Engineer: How does a small protein cover greasy helices edged with charges while also satisfying the backbone of an exposed strand? That is the problem at this site on Transportin-1 from Pentapetalae.

The target sequence, possibly a single domain, is MPAALYNSMDKYLQGLFVLANDPVAEVRKLVCAAFVQLTEVLPSSIEPHLRNVMEYMLQVNKDPDEEVALEACEFWSAYCDAQLPPDNLKELLPRLIPVLLSNMAYADDDESLLDAEVVFC

The starting 65-residue minibinder is NSDEDEERFILVLELIRKIAKKLGMKFTVDMESKGDIIDITLKLRDDDGTILVFRFRRPRFKEDN

In silico complex, binder last:
């Protein structure tokens, strides 16, 4: 990767992370959409920061704004389609699946019971 | 509303199925209705003997519209 492009991408990603916690939901949604697009088009740009991006997306799945949380689901779908390491995703499953299930927010807000257990053979 | 809840449930299950496929894992879903509650069990299993089991309960989807 040419040095000029590498430096520009690094600054772009830094800008995304600064805006990631913006109080305006539309900004947070656009930040997530940018990560989804990078994952779809240029997964090599995500790979050096993969752990940080995955941790951020777990947090976004819990966002109080439904549209923001749904955008994080698009990231996980894009991850699956991309040439990104499956091992990092597999390690996250015990944390990711409960979070995805919690996104099934429902009409009855005091009756959600979720148990998760990991069973190895 | 009930239709939106069911649609989100299906979308999340389809995403989990896609994740399982990416990881080479078998994905199964068991649902058991017990009155007004549905018990749901999700299992992800790989060829190495790893089994992840996720159990949760939710109110039955409402039967209007």
């Amino acid at each position: 990767m040419p040095a000029a492009l590498y430096n520009s991408m690094d600054k772009y990603l830094q800008g995304l992370f600064v805006l990631a916690n913006d109080p305006v939901a539309e900004v947070r949604k656009l930040v997530c959409a940018a990560f989804v697009q990078l994952t779809e088009v240029l997964p090599s740009s995500i790979e050096p920061h993969l752990r940080n991006v995955m941790e951020y997306m777990l947090q976004v799945n819990k966002d109080p704004d439904e549209e923001v949380a749904l955008e994080a689901c698009e990231f996980w779908s894009a991850y699956c389609d991309a040439q990104l390491p499956p091992d990092n995703l597999k390690e996250l499953l015990p944390r990711l699946i409960p979070v995805l299930l919690s996104n099934m927010a429902y009409a009855d807000d005091d009756e959600s019971l979720l148990d998760a257990e990991v069973v190895f053979c | 509303n009930s239709d939106e809840d069911e649609e989100r449930f299906i979308l999340v299950l389809e995403l989990i199925r896609k994740i399982a496929k990416k990881l080479g894992m078998k994905f199964t879903v068991d649902m058991e209705s017990k009155g007004d509650i549905i018990d749901i069990t999700l299992k992800l299993r790989d060829d190495d003997g790893t089994i992840l089991v996720f159990r949760f309960r939710r109110p039955r989807f409402k039967e209007d519209n």

Analyst: The binder lays its first helix across the target's helices and pairs its third strand with the target's strand. All structures and binding verdicts here are predictions from a modeled interface, not measurements. Mutations are always in the binder, and carry forward only if they improve on the baseline, the best design so far.

Engineer: The first trial is D5R/R8W/M25I. Asp5 grazes target Ala105, Arg8 forms a salt bridge with target Glu66, and Met25 rests on target Lys90.

Analyst: The set is predicted to be harmless, with no real gain, so the baseline stays. Trp8 lies against target Leu70 and Met104, while Arg5 takes over the bridge to Glu66, which may offset losing Arg8.

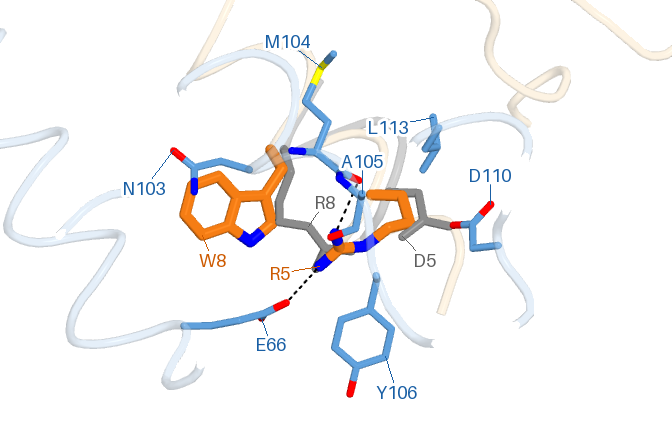
R8W and D5R near target Glu66, Met104 and Tyr106, with old side chains gray, new ones orange and target residues blue. These views use one predicted model apiece and draw its polar contacts as dashes; only those that persist from model to model count as bonds in the text.

Engineer: What about F9W/L11Y/V12I, in the helix? Phe9 touches target Met104, Val12 touches target Leu100 and Met104, and Leu11 has no lasting partner.

Analyst: Predicted affinity increases, and this becomes the baseline. Trp9 and Ile12 keep the same partners, while Tyr11 meets target Cys73 and hydrogen-bonds to target Glu74. A ring tipped with a hydroxyl plausibly suits that mixed patch, though no mutation is tested alone.

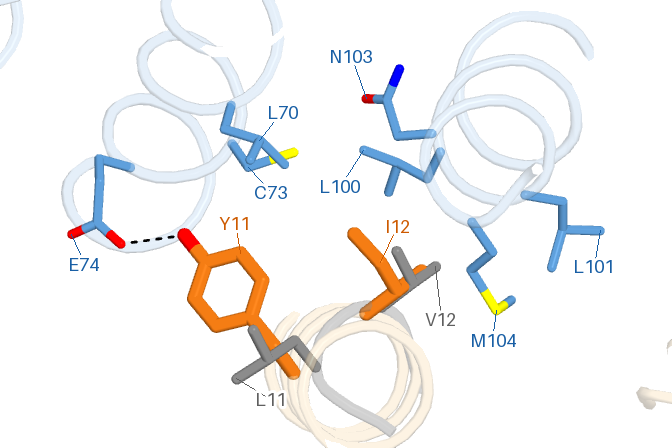
V12I and L11Y beside target Cys73, Glu74, Leu100 and Met104.

Engineer: Y11Q/D48Q/F54M replaces that tyrosine, the noncontacting loop residue Asp48, and Phe54, which covers target Ile97, Pro98 and Ala116.

Analyst: This is predicted to bind worse. Met54 keeps those partners and reaches others, but Gln11 only skims target Glu74. Losing either aromatic ring could be responsible.

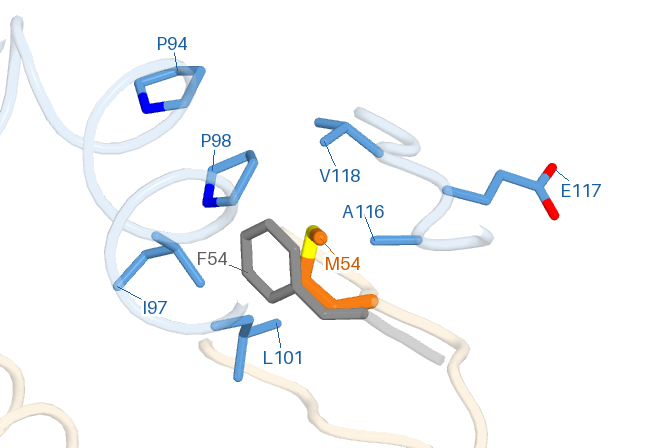
F54M among target Ile97, Pro98, Leu101 and Ala116.

Engineer: And I51L/L52Q/F61E? Ile51 pairs its backbone with target Val119 and touches target Cys121, Leu52 meets target Leu93, and loop residue Phe61 meets target Tyr106.

Analyst: The predicted effect is negative. Gln52 still reaches Leu93, but Leu51 loses the backbone bond and Glu61 leaves Tyr106. Those losses together may explain it.

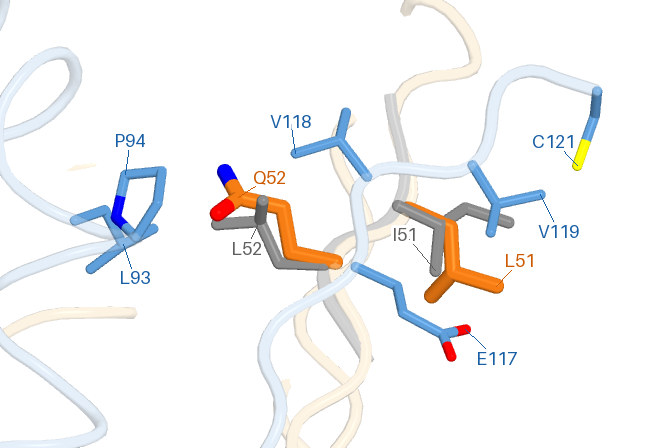
L52Q and I51L near target Leu93, Val119 and Cys121.

Engineer: In Y11N/L52T/F56V, Tyr11 starts on target Cys73 and Glu74, Leu52 on target Leu93, and Phe56 on target Leu101 and Met104.

Analyst: By the model, it is less likely to bind. Asn11 has no stable contact, Thr52 shifts to target Phe120, and Val56 keeps only Leu101. The shorter side chains probably leave hydrophobic surface uncovered.

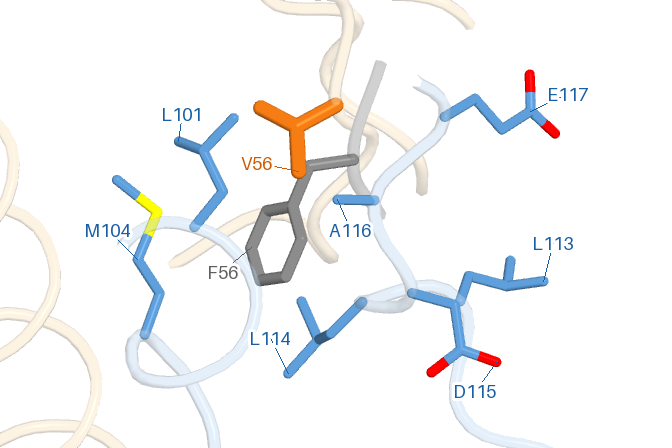
F56V with target Leu101, Met104 and Leu113.

Engineer: Take I16A/K22P/F54L. Ile16 and Phe54 both touch target Ile97. Lys22 lies along target Tyr79 and Cys80, hydrogen-bonding to the backbone of target Ala82 and Leu84.

Analyst: Predicted affinity decreases sharply. Ala16 hardly reaches Ile97, Leu54 leaves it, and Pro22 makes no lasting contact. Proline also lacks the amide hydrogen a helix uses, so distortion may compound the lost packing.

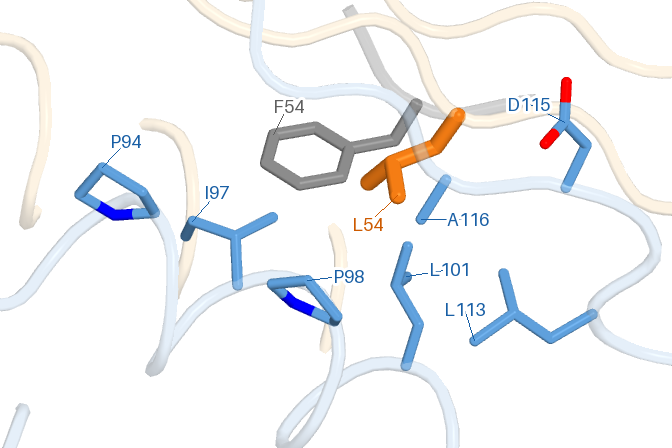
F54L beside target Ile97, Pro98, Leu101 and Ala116.

Engineer: K22E/M25L/L44N changes the same lysine, along with Met25, which now rests on target Leu93, and Leu44, which brushes it.

Analyst: These are predicted to be very harmful. Glu22 keeps only target Cys80. Asn44 hydrogen-bonds to target Lys90, whose salt bridge with binder Asp46 disappears. A carboxylate cannot donate hydrogen bonds to backbone carbonyls as lysine does, which likely contributes.

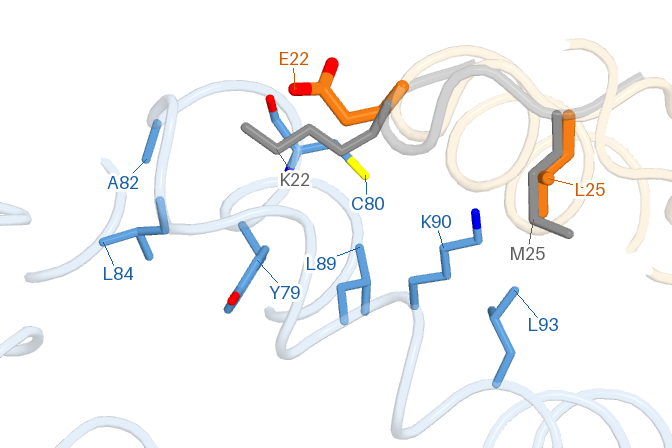
K22E and M25L near target Cys80, Ala82, Leu84 and Leu93.

Engineer: How does E6Y/I40V/L52Q fare? Glu6 and Ile40 have no regular target partner, and Leu52 touches target Leu93.

Analyst: It is predicted to bind better and becomes the baseline. Gln52 touches target Leu93 and Val118, binder Leu44 settles on Leu93, and binder Lys22 gains target Pro86. Tyr6 and Val40 stay off the interface. Since L52Q also appears in an earlier losing set, the contacts offer no clear explanation.

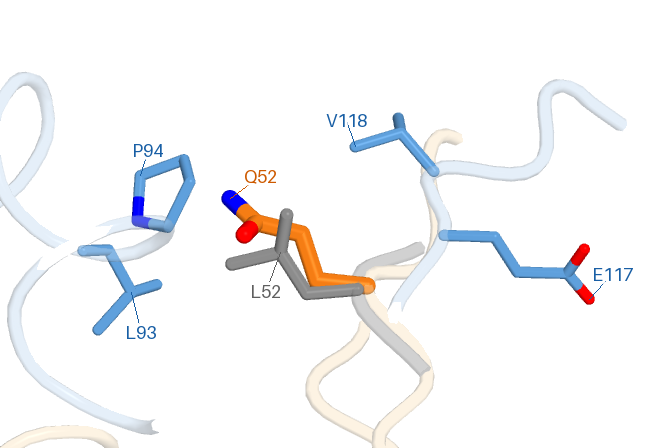
L52Q with target Leu93, Pro94, Glu117 and Val118.

Engineer: Next is R8F/F56R/R58Y. Arg8 bridges to target Glu66, Phe56 covers target Leu101, Met104 and Leu113, and Arg58 grazes target Tyr106.

Analyst: Predicted affinity decreases. Phe8 and Tyr58 both reach Met104, but the Glu66 bridge is gone, and Arg56 brings a charge against target Leu101 and Leu114. Either change could outweigh the new packing.

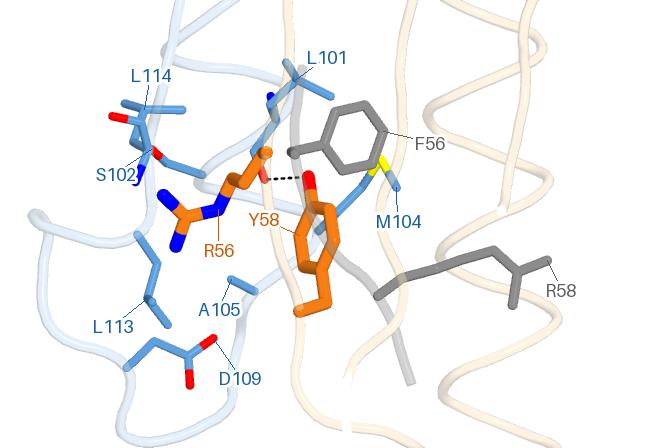
F56R and R58Y near target Leu101, Met104 and Leu114.

Engineer: What of S2N/D5L/P59R? Ser2 has no partner, while Asp5 and Pro59 lean on target Tyr106.

Analyst: The predicted effect is strongly negative. Leu5 and Arg59 leave Tyr106, and Arg59 pairs its backbone with target Ser112. Target Val119 now bonds to binder Val53 instead of Ile51, suggesting a costly slip in strand register.

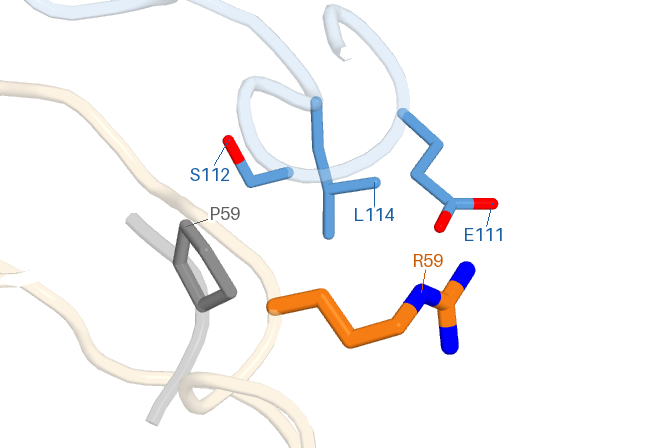
P59R near target Glu111, Ser112 and Leu114, with the old binder overlaid on the new pose.

Engineer: Consider I19Q/I51L/F54W. Ile19 touches target Cys80 and Leu89, Ile51 pairs with target Val119, and Phe54 covers target Ile97, Pro98 and Ala116.

Analyst: Predicted affinity is about unchanged, so the baseline holds. Gln19 hydrogen-bonds to the backbone of target Trp76, and Trp54 spreads across target Pro94, Ile97, Pro98 and Val118. These may compensate for the backbone bond Leu51 loses.

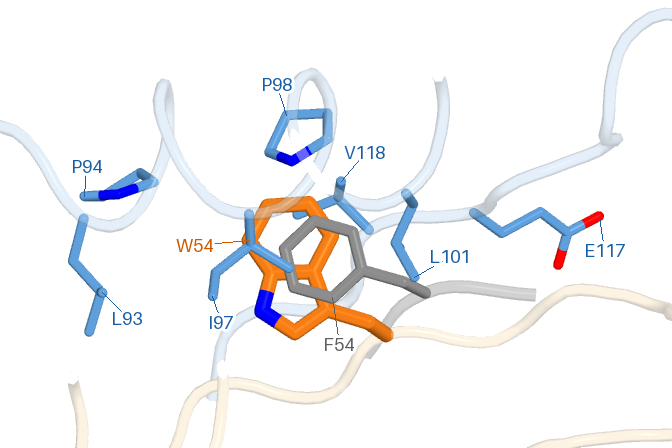
F54W among target Pro94, Ile97, Pro98 and Val118.

Engineer: I16V/I51L/F54H alters the same strand positions, plus Ile16, which sits against target Ile97.

Analyst: That combination is predicted to be harmful. Val16 retains Ile97, but Leu51 only brushes target Val119 and His54 loses target Ala116. A smaller, more polar ring may be unable to make up for looser strand pairing.

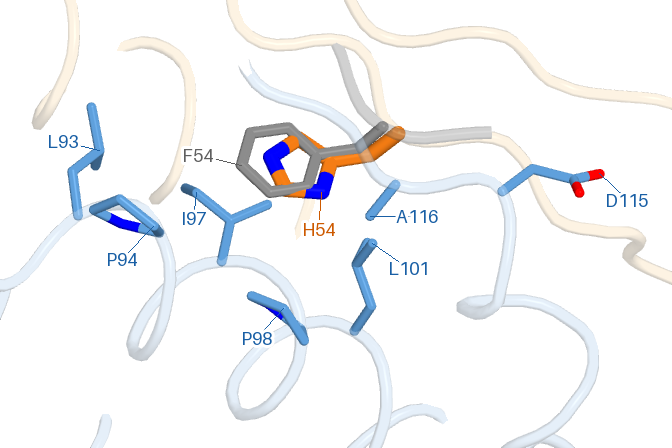
F54H beside target Ile97, Pro98 and Ala116.

Engineer: And I16L/Q52N/F54W? Ile16 and Phe54 share target Ile97, and Gln52 touches target Leu93 and Val118.

Analyst: The design is predicted to bind worse. Leu16 and Asn52 make only glancing contacts, and Trp54 keeps Ile97 but loses target Pro98. Because Trp54 is tolerated in another set, poorer fit at binder positions 16 and 52 seems the likelier cause.

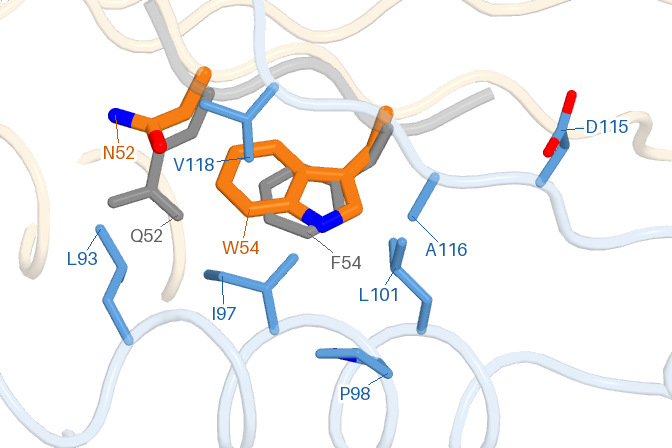
F54W and Q52N near target Leu93, Ile97, Leu101 and Val118.

Engineer: Now K18L/R55V/P59E. Lys18 hydrogen-bonds to target Ser77 and bridges to target Asp81, Arg55 bridges to target Asp115 and Glu117, and Pro59 touches target Tyr106.

Analyst: The model makes this far less likely to bind. Leu18 and Val55 cannot form those salt bridges, and Glu59 lands near target Asp109. Removing positive charge and adding negative charge probably suits this acidic surface poorly.

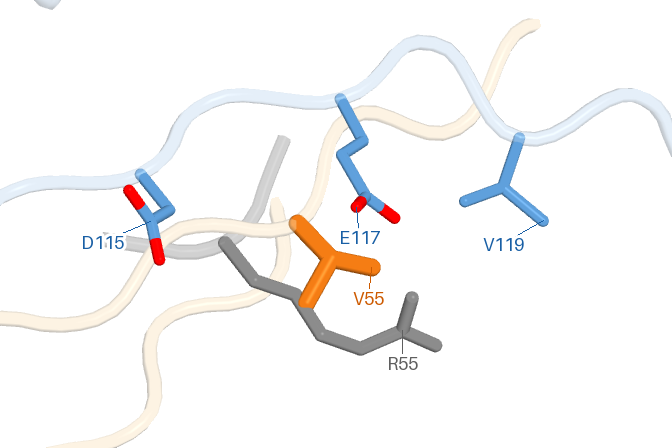
R55V with target Asp115, Glu117 and Val119.

Engineer: In R8Y/L15F/V53T, Arg8 starts bridged to target Glu66, Leu15 nestles among target Cys73, Trp76, Ser77 and Leu100, and Val53 pairs with target Glu117.

Analyst: There is a large decrease in predicted affinity. Phe15 keeps the same neighbors, but Tyr8 loses the bridge and Thr53 the backbone bond. Those losses may be responsible, perhaps with crowding from the larger ring at binder position 15.

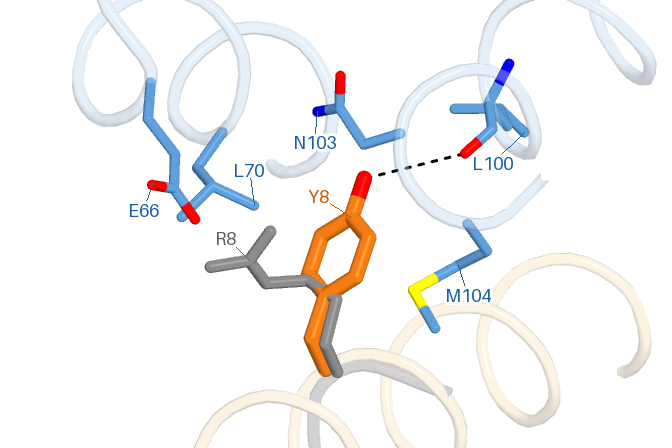
R8Y near target Glu66, Leu70, Asn103 and Met104.

Engineer: What happens with D46R/V53A/F56M? Asp46 bridges to target Lys90, Val53 pairs with target Glu117, and Phe56 covers target Leu101, Met104 and Leu113.

Analyst: It is predicted to bind much worse. Arg46 faces the like charge of Lys90, Ala53 pairs with target Val119 instead, and Met56 leaves Leu101. Repulsion and a shifted strand are both plausible causes.

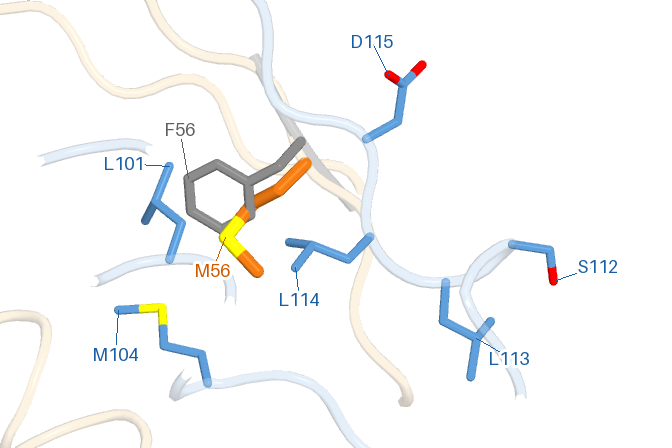
F56M beside target Leu101, Met104 and Leu114.

Engineer: Then I19P/K22R/R55K. Ile19 touches target Cys80 and Leu89, Lys22 bonds to target Ala82 and Leu84, and Arg55 bridges to target Asp115 and Glu117.

Analyst: Here the predicted effect is negative. Pro19 keeps its partners but may strain the helix. Arg22 loses the Ala82 bond and Lys55 loses the salt bridges, suggesting that side-chain shape matters even when charge is preserved.

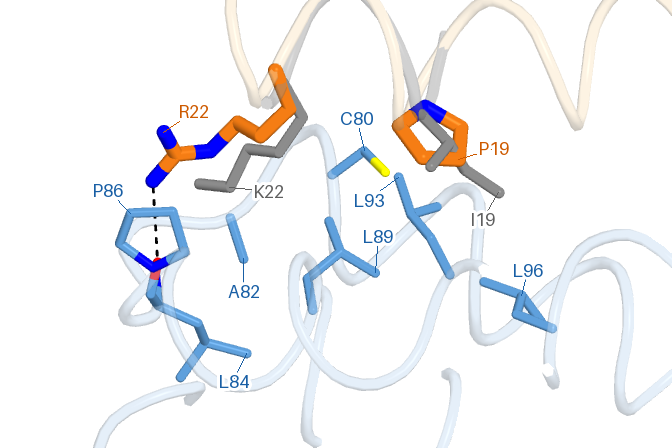
K22R and I19P near target Cys80, Ala82, Leu84 and Leu89.

Engineer: How about K18S/I51F/R58F? Lys18 engages target Ser77, Cys80 and Asp81, Ile51 pairs with target Val119, and Arg58 skims target Tyr106.

Analyst: The set is predicted to be severely harmful. Ser18 retains only Cys80, Phe51 loses the backbone bond, and Phe58 finds no partner. Serine is short and uncharged, so losing the Asp81 bridge is probably part of the cost.

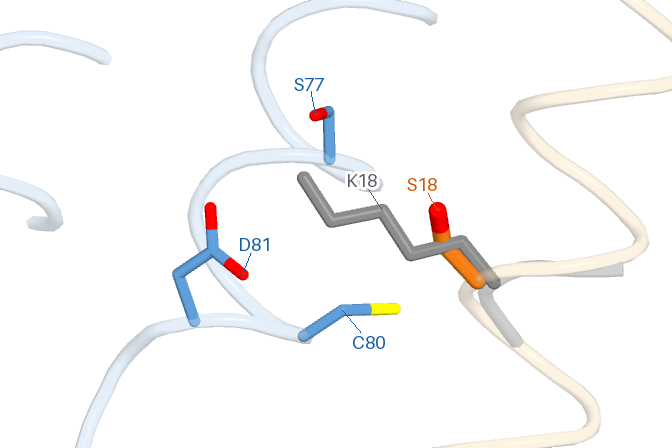
K18S with target Ser77, Cys80 and Asp81.

Engineer: And L15F/I51M/Q52K? Leu15 sits among target Cys73, Trp76, Ser77 and Leu100, Ile51 pairs with target Val119, and Gln52 touches target Leu93 and Val118.

Analyst: Binding is much less likely, by the model. Phe15 trades Trp76 and Leu100 for target Glu74, Met51 loses its pairing, and Lys52 moves to target Phe120. Both the helix and the strand appear less well seated.

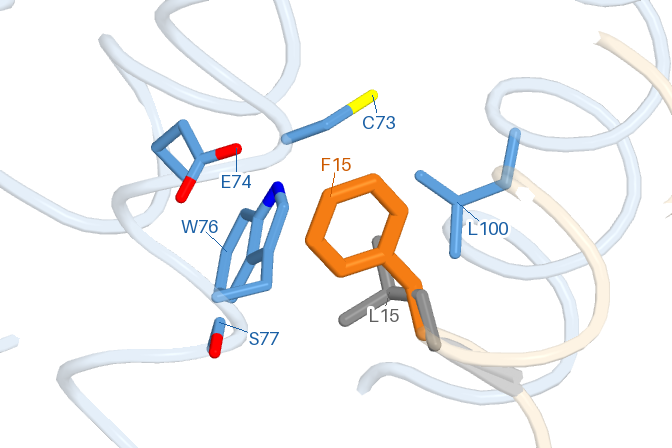
L15F among target Cys73, Glu74, Trp76, Ser77 and Leu100.

Engineer: Which design is best overall?

Analyst: The one combining F9W/L11Y/V12I with E6Y/I40V/L52Q. It is predicted to bind far better than the start, with a confidently modeled interface.

Its sequence is NSDEDYERWIYILELIRKIAKKLGMKFTVDMESKGDIIDVTLKLRDDDGTIQVFRFRRPRFKEDN

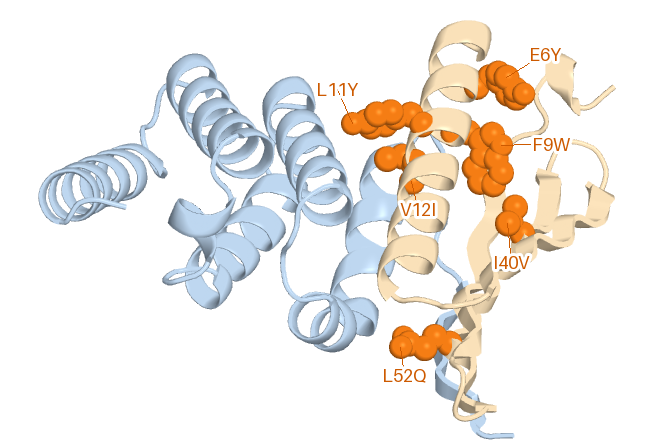
The whole final complex, with the target pale blue, the binder pale orange and side chains that differ from the start as orange spheres.

Engineer: So what does this target want from a binder?

Analyst: The mutations come in groups, so preferences at single positions are inferences. On the binder helix, the predictions favor aliphatic side chains at Ile12, Leu15 and Ile16, covering target Trp76, Ile97, Leu100 and Met104, with Tyr11 reaching target Cys73 and Glu74. On the binder strand, they favor large hydrophobic rings at 54 and 56, and backbone pairing kept in register through Ile51, Val53 and Arg55.

Around that core they favor complementary charges: binder Arg8 with target Glu66, binder Lys18 with target Asp81, binder Asp46 with target Lys90, and binder Arg55 with target Asp115 and Glu117. Binder Lys22 supplies hydrogen bonds to the target's loop backbone. The predictions disfavor sets that put proline in the helix, place phenylalanine at 15, shrink the rings at 11, 54 or 56, or remove a salt bridge without replacing it.